# A nanobody against a Magnetococcales carrier domain

The surface this nanobody covered, on a carrier domain-containing protein from a Magnetococcales bacterium, was a patch of helices and connecting loops, rich in methionine and edged with polar residues.

Target sequence: MGSQILNILVHEIHTIIGKGTVDIVPESVLMDIPNWDSITHMQVITRTEEVFNIRFSIEELMAIATVDALVKAIKSKTSSSASDR

Starting nanobody: QVQLQESGGGLVQAGGSLRLSCAASGSTSNIIVMGWYRQAPGKEREFVAGIAVIGQTDYADSVKGRFTISRDNDTVYLQMNSLKPEDTAVYYCAALDLRSVRRGRGFDYWGQGTQVTVSS

In silico complex, binder last:
């Protein structure tokens, strides 16, 4: 389910943009989140790399348009998909 | 609203080196990735190298260890060493603007290309 990654990510996004402004769900398009701009985008990416101790490739960065895409990228880099039971 | 201009292409002997430049102009403040693609006659355009504004770089397997991408402000460079005849292609600079990100991947802006020809 990846719910722990999602919960952490939503917390970090709200920390960057302000708590309680919107509900963030997997289907959310990042650019449609209020007050989201290029600075916010790169802050979220950098923070995610710090929190999950990962580094996104260029190809991954180019594909991250939704919360779900970001969650999937994190899962791929932290678990190698092998730990799912 | 972003223009990309490549330069530095040309004819070189196998084993030689070339350095390509790509200058971006216009509304560049939201560019988050720039990169190089190449296309040989009759083939699909293929990724060569990319650089994120935050410093991350990636390379196609076929050029790793021979090519180096770098960035200085709105100009991106591709240093190509140990060139092979197989590197012969038109090289295109490309840029991704954050405001144009949708589902999936894809660069929004493309240069007109610069020819690289490697003779044996």
């Amino acid at each position: 389910m990846g719910s722990q990654i999602l919960n952490i990510l939503v917390h970090e996004i709200h920390t960057i943009i302000g708590k309680g402004t919107v509900d963030i769900v997997p289907e959310s398009v990042l650019m449609d989140i209020p007050n989201w701009d290029s600075i916010t985008h790169m802050q979220v990416i950098t923070r995610t790399e710090e929190v999950f101790n990962i580094r996104f490739s260029i190809e991954e960065l180019m594909a991250i348009a939704t919360v779900d895409a970001l969650v999937k990228a994190i899962k791929s880099k932290t678990s190698s998909s092998a730990s799912d039971r | 609203q972003v223009q990309l201009q490549e330069s530095g292409g040309g004819l070189v002997q196998a084993g030689g080196s070339l350095r390509l430049s790509c200058a971006a102009s216009g509304s560049t403040s939201n560019i988050i990735v720039m990169g190089w693609y190449r296309q040989a006659p009759g083939k699909e355009r293929e990724f060569v190298a990319g650089i994120a504004v935050i410093g991350q770089t990636d390379y196609a397997d076929s050029v790793k260890g021979r090519f180096t991408i770098s960035r200085d402000n709105d100009t991106v460079y591709l240093q190509m060493n140990s060139l092979k005849p197989e590197d012969t292609a038109v090289y295109y600079c490309a840029a991704l603007d954050l405001r144009s990100v949708r589902r999936g991947r894809g660069f929004d802006y493309w240069g007109q290309g610069t020819q690289v020809t490697v003779s044996s």

Numbering runs sequentially along each chain, without an antibody scheme. All structures and binding outcomes here were computed, and none was measured.

At the outset, the binder's CDR1 touched target I58, its CDR2 lay along target M42, E49 and R55 to I58, and its CDR3 covered target M31, D37, H41, M62 and A65. This design served as the first lead, and each variant was built on and compared with the current lead.

## D to E at position 58

This CDR2 mutation yielded a predicted binder equivalent to the current lead, and was not kept. Both acids contacted target I58 and hydrogen-bonded to its backbone. The longer glutamate also reached target S57, and binder V101 picked up target M62, to no evident benefit.

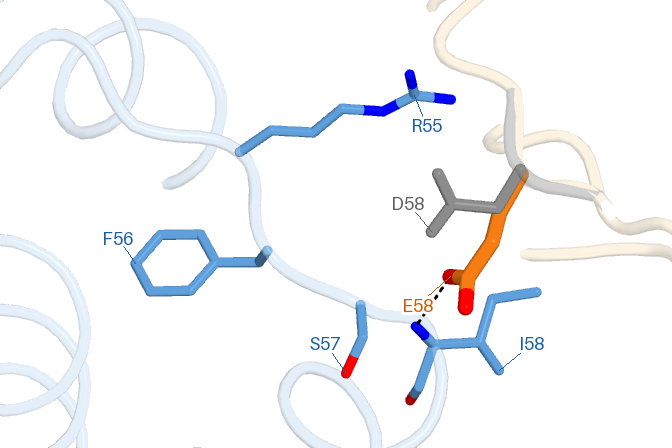
D to E at position 58 near target R55 to I58, with the old binder laid onto the new pose, the old side chain gray, the new one orange and target residues blue. Only one of the repeated predictions is pictured each time, with dashes for its possible hydrogen bonds; the text goes by what most predictions agree on, which may be fewer bonds.

## I to W at position 54, R to K at position 102

The predicted outcome was no real change in binding, so the lead stood. In CDR2, tryptophan extended the isoleucine's contact with target M42 to I45, T46 and L61. In CDR3, arginine had only grazed target A65, whereas lysine met target V29 and formed a salt bridge with target D32. Binder Q56 lost its hydrogen bond to target E49, perhaps offsetting these additions.

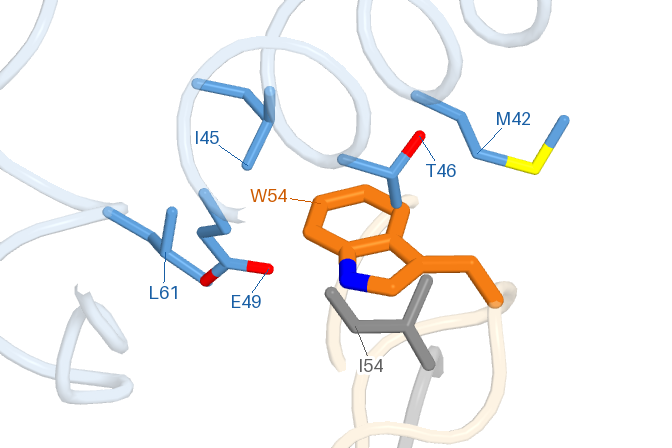
I to W at position 54, with target M42, I45, T46, E49 and L61.

## I to F at position 32, L to M at position 96

This variant was modelled to bind about as tightly as the current lead, and was set aside. Binder I32 in CDR1 had brushed target M42, while phenylalanine lay against target H41. In CDR3, methionine kept the leucine's contact with target M62, which binder V101 now also touched. A flexible hydrophobe seemed an acceptable substitute at 96.

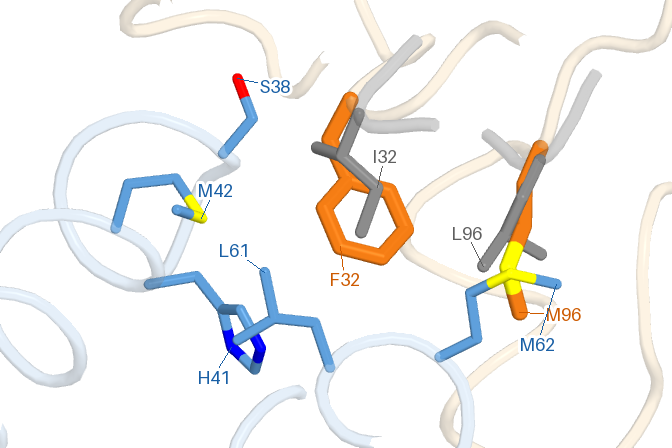
I to F at position 32 and L to M at position 96, with target H41, M42 and M62.

## V to I at position 33, L to V at position 98

Together these yielded a tighter predicted binder, which became the current lead. The extra carbon at 33 in CDR1 extended its contact from target I58 to L61 as well, plausibly filling hydrophobic space. Valine at 98 in CDR3 kept target M31 and H41 and exchanged D37 for S38. Neither mutation was tested alone, so the credit could not be divided.

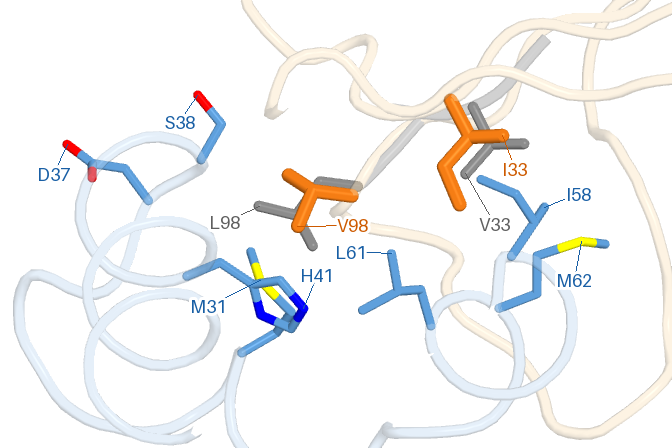
V to I at position 33 and L to V at position 98, with target M31, S38, H41, I58 and L61.

## L to S at position 96

The outcome was a large loss of predicted binding, and the mutation was dropped. Leucine had rested against target M62, and with serine the binder could not be placed reliably. I inferred that a small hydroxyl side chain could not replace the hydrophobic cover over that methionine.

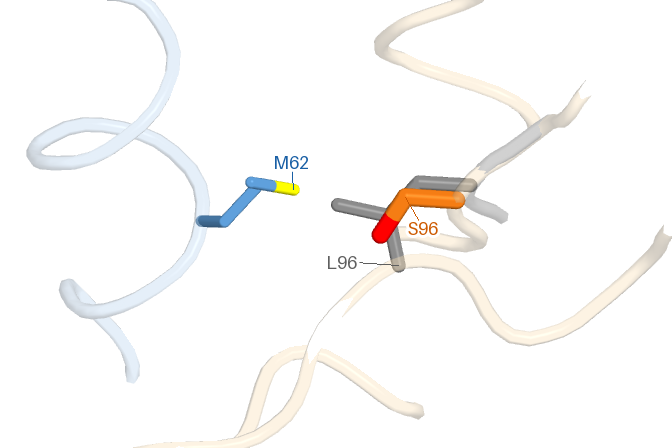
L to S at position 96, with target M62.

## D to E at position 58, L to S at position 96

The resulting binder was predicted to be looser than the current lead, and was discarded. Its pose was too uncertain to show what became of the binder's contacts from D58 to target I58 and from L96 to target M62. Serine was the likelier cause, given its effect alone.

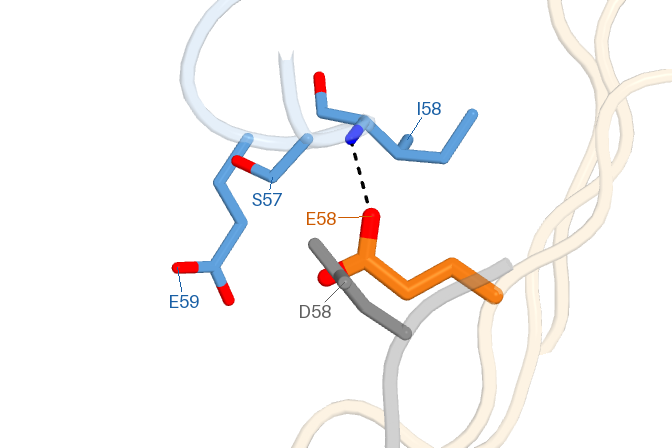
D to E at position 58, with target S57, I58 and E59.

## D to E at position 58, G to L at position 104

This pair yielded a looser predicted binder, again without a dependable pose, and the lead stayed. Binder G104 in CDR3 had made no consistent target contact. Since glutamate at 58 had been neutral earlier, I suspected that the loop needed glycine's small size or backbone freedom, though this was not isolated.

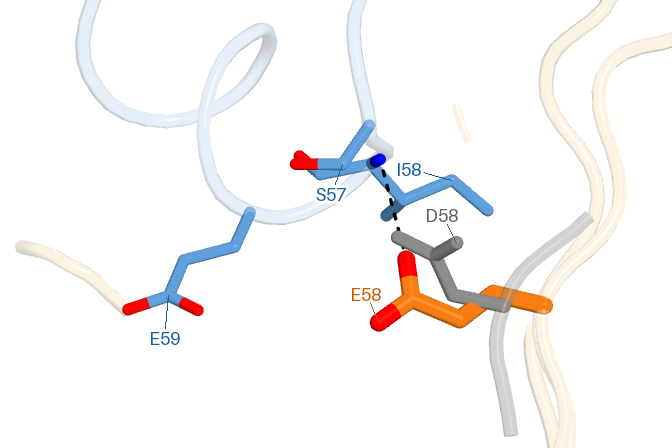
D to E at position 58, with target S57, I58 and E59.

## A to V at position 52, D to E at position 58

The outcome was a gain in predicted binding, and both mutations were carried forward. Alanine at 52 in CDR2 had scarcely reached target I58 and L61, while valine sat against both. Glutamate kept the hydrogen bond to the target I58 backbone and added S57. Its earlier neutrality pointed to valine's better hydrophobic fit, although valine was never tried alone.

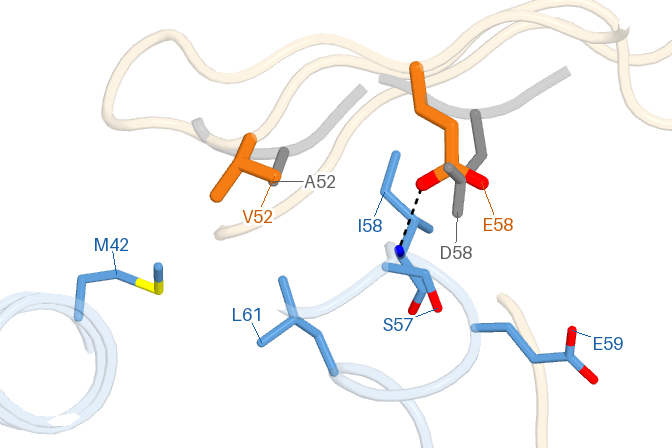
A to V at position 52 and D to E at position 58, with target S57, I58 and L61.

## S to Q at position 29, E to Q at position 58

This variant was predicted to bind more loosely than the current lead, and was not kept. Position 29 in CDR1 bonded to target S38 through its backbone with either side chain. Glutamine at 58 retained the glutamate's contacts and added a hydrogen bond to the target F56 backbone. The contacts did not explain the loss, though removing the charge may have mattered.

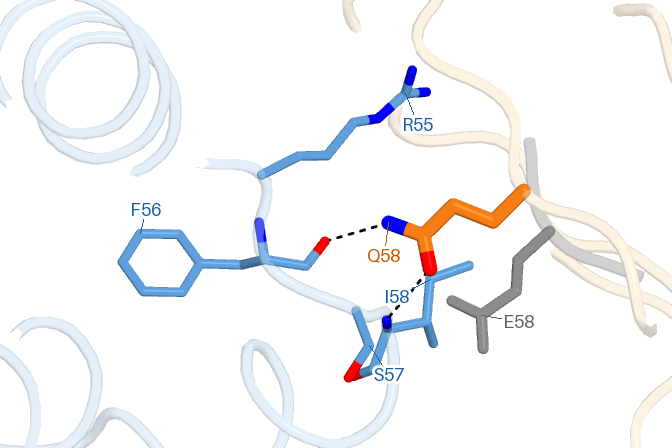
E to Q at position 58, with target R55, F56, S57 and I58.

## Q to F at position 56

This CDR2 mutation yielded a predicted binder on a par with the current lead, which stayed. Glutamine, no longer bonded to target E49 in this lead, lay against target R55, and so did phenylalanine. Aromatic rings can stack on arginine, but no advantage emerged.

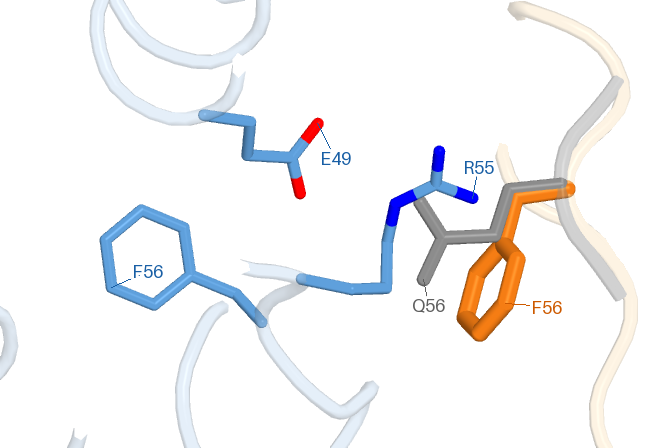
Q to F at position 56, with target E49, R55 and F56.

## I to T at position 54

The outcome was a gain in predicted binding, making this the current lead. Isoleucine had pressed against target M42, whereas threonine only skimmed M42 and T46, so the contacts offered no clear explanation. A smaller, more polar residue may have suited a partly exposed site, although tryptophan had been tolerated there in a paired variant.

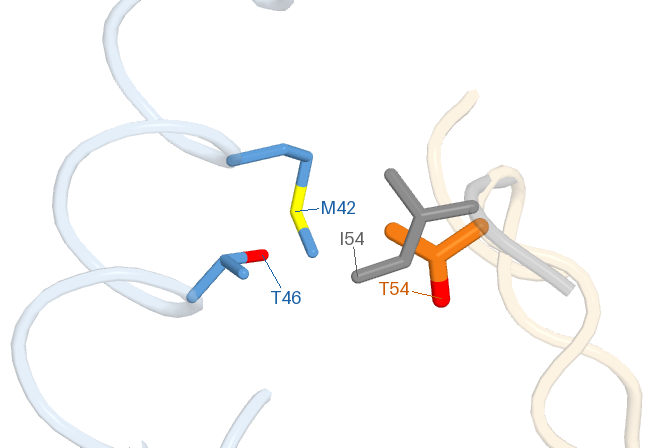
I to T at position 54, with target M42 and T46.

## N to Y at position 30, G to E at position 104

The resulting binder was modelled as looser than the current lead, and was set aside. Asparagine in CDR1 had grazed target S38, while tyrosine reached target M31 and D37. Glutamate at 104 lost the glycine's faint contact with target M62. Binder I32, T54 and V101 gained contacts with target S38, M42 and M62, respectively, without saving the variant. Replacing G104 was again a suspect, but tyrosine could not be excluded.

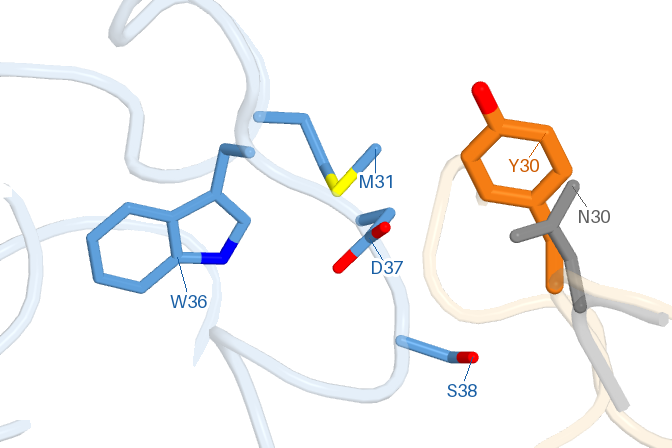
N to Y at position 30, with target M31, W36, D37 and S38.

## I to R at position 51, R to V at position 105

This pair yielded a predicted binder equivalent to the current lead, and was not adopted. Position 51 in CDR2 only brushed target I58 with either residue, and position 105 in CDR3 had no lasting contact before or after. Both seemed too peripheral to matter much.

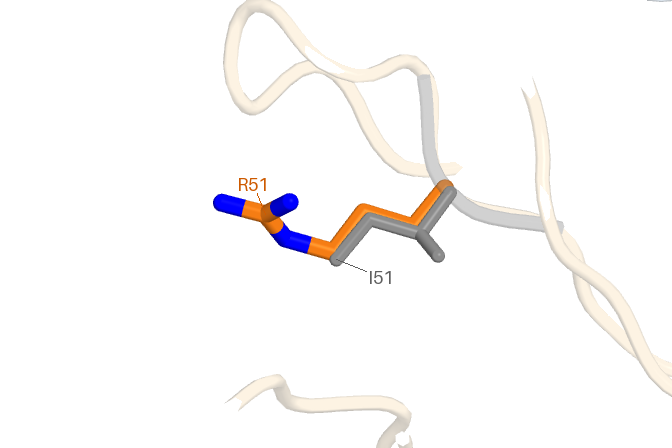
I to R at position 51, with no target residue close enough to be drawn.

## E to D at position 58, L to I at position 96

The outcome was a large loss of predicted binding, so the lead stood. Aspartate gave up target S57 but kept its hold on target I58, and isoleucine still touched target M62. Such modest contact changes hardly explained the drop. Because the two acids had been interchangeable earlier, I suspected that isoleucine's branching near the backbone fitted poorly at 96.

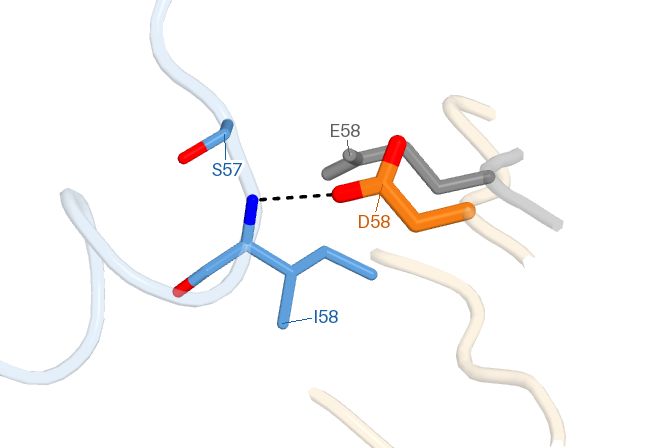
E to D at position 58, with target S57 and I58.

## V to L at position 98, R to E at position 99

This variant was predicted to bind far more tightly, and became the current lead. The restored leucine kept target S38 and H41 and exchanged M31 for D37. Arginine at 99 had lain against target M31, whereas glutamate made no stable contact. Binder V101 and R102 both gained contact with that methionine, and binder N30 hydrogen-bonded to the target S38 backbone. CDR3 may have settled into a better arrangement, but neither mutation could be credited alone.

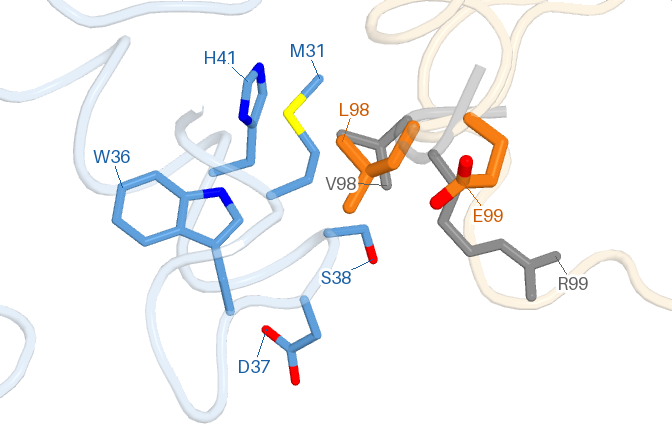
V to L at position 98 and R to E at position 99, with target M31, D37, S38 and H41.

## V to F at position 101

This CDR3 mutation yielded a far looser predicted binder, and was dropped. Valine had nestled against target M31 and A65, and with phenylalanine no trustworthy pose emerged. The ring was probably too large for that space.

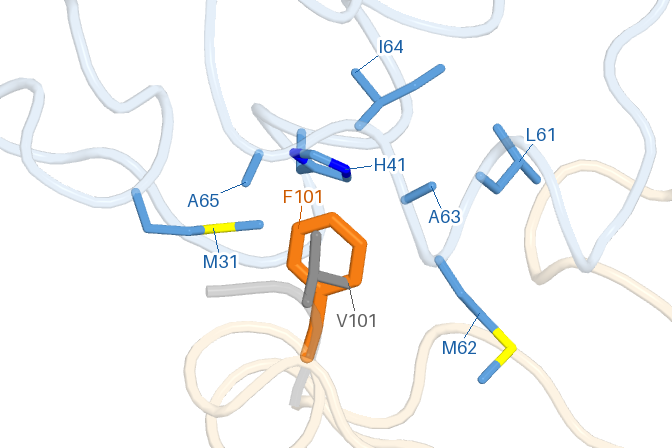
V to F at position 101, with target M31, H41 and L61 to A65.

## What this target wants from a binder

The best design carried I33, V52, T54, E58 and E99, with position 98 back at leucine. It was predicted to bind far better than the start, with a confidently modelled interface.

Final nanobody: QVQLQESGGGLVQAGGSLRLSCAASGSTSNIIIMGWYRQAPGKEREFVAGIVVTGQTEYADSVKGRFTISRDNDTVYLQMNSLKPEDTAVYYCAALDLESVRRGRGFDYWGQGTQVTVSS

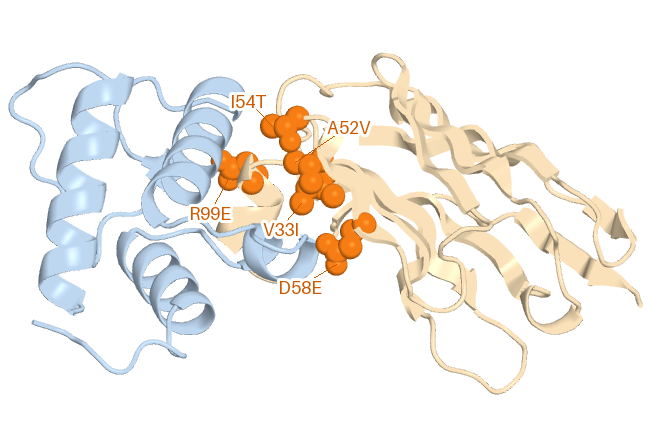
The whole final complex, with the target pale blue, the binder pale orange and side chains that differ from the start as orange spheres.

The predictions favored well-fitted hydrophobic side chains at the center: binder I33 and V52 against target I58 and L61, binder L96 and F107 over target M62, and the compact binder V101 between target M31 and A65. Leucine at 98 lay against target D37, S38 and H41 and was favored together with glutamate at 99, while threonine beat isoleucine at 54, beside target M42.

Around this center, the favored design had an acid at 58 bonded to the target I58 backbone, binder Q56 bonded to the target F56 backbone, binder S29 and N30 bonded to target S38, and binder R102 paired with target D32.

The predictions argued most directly against serine at 96 and phenylalanine at 101. Evidence against isoleucine at 96, glutamine at 29 or 58, tyrosine at 30 and replacing G104 came only from paired mutations. Aromatics at 32, 54 and 56 brought no predicted gain in the variants tried, so fit appeared to count for more than added bulk.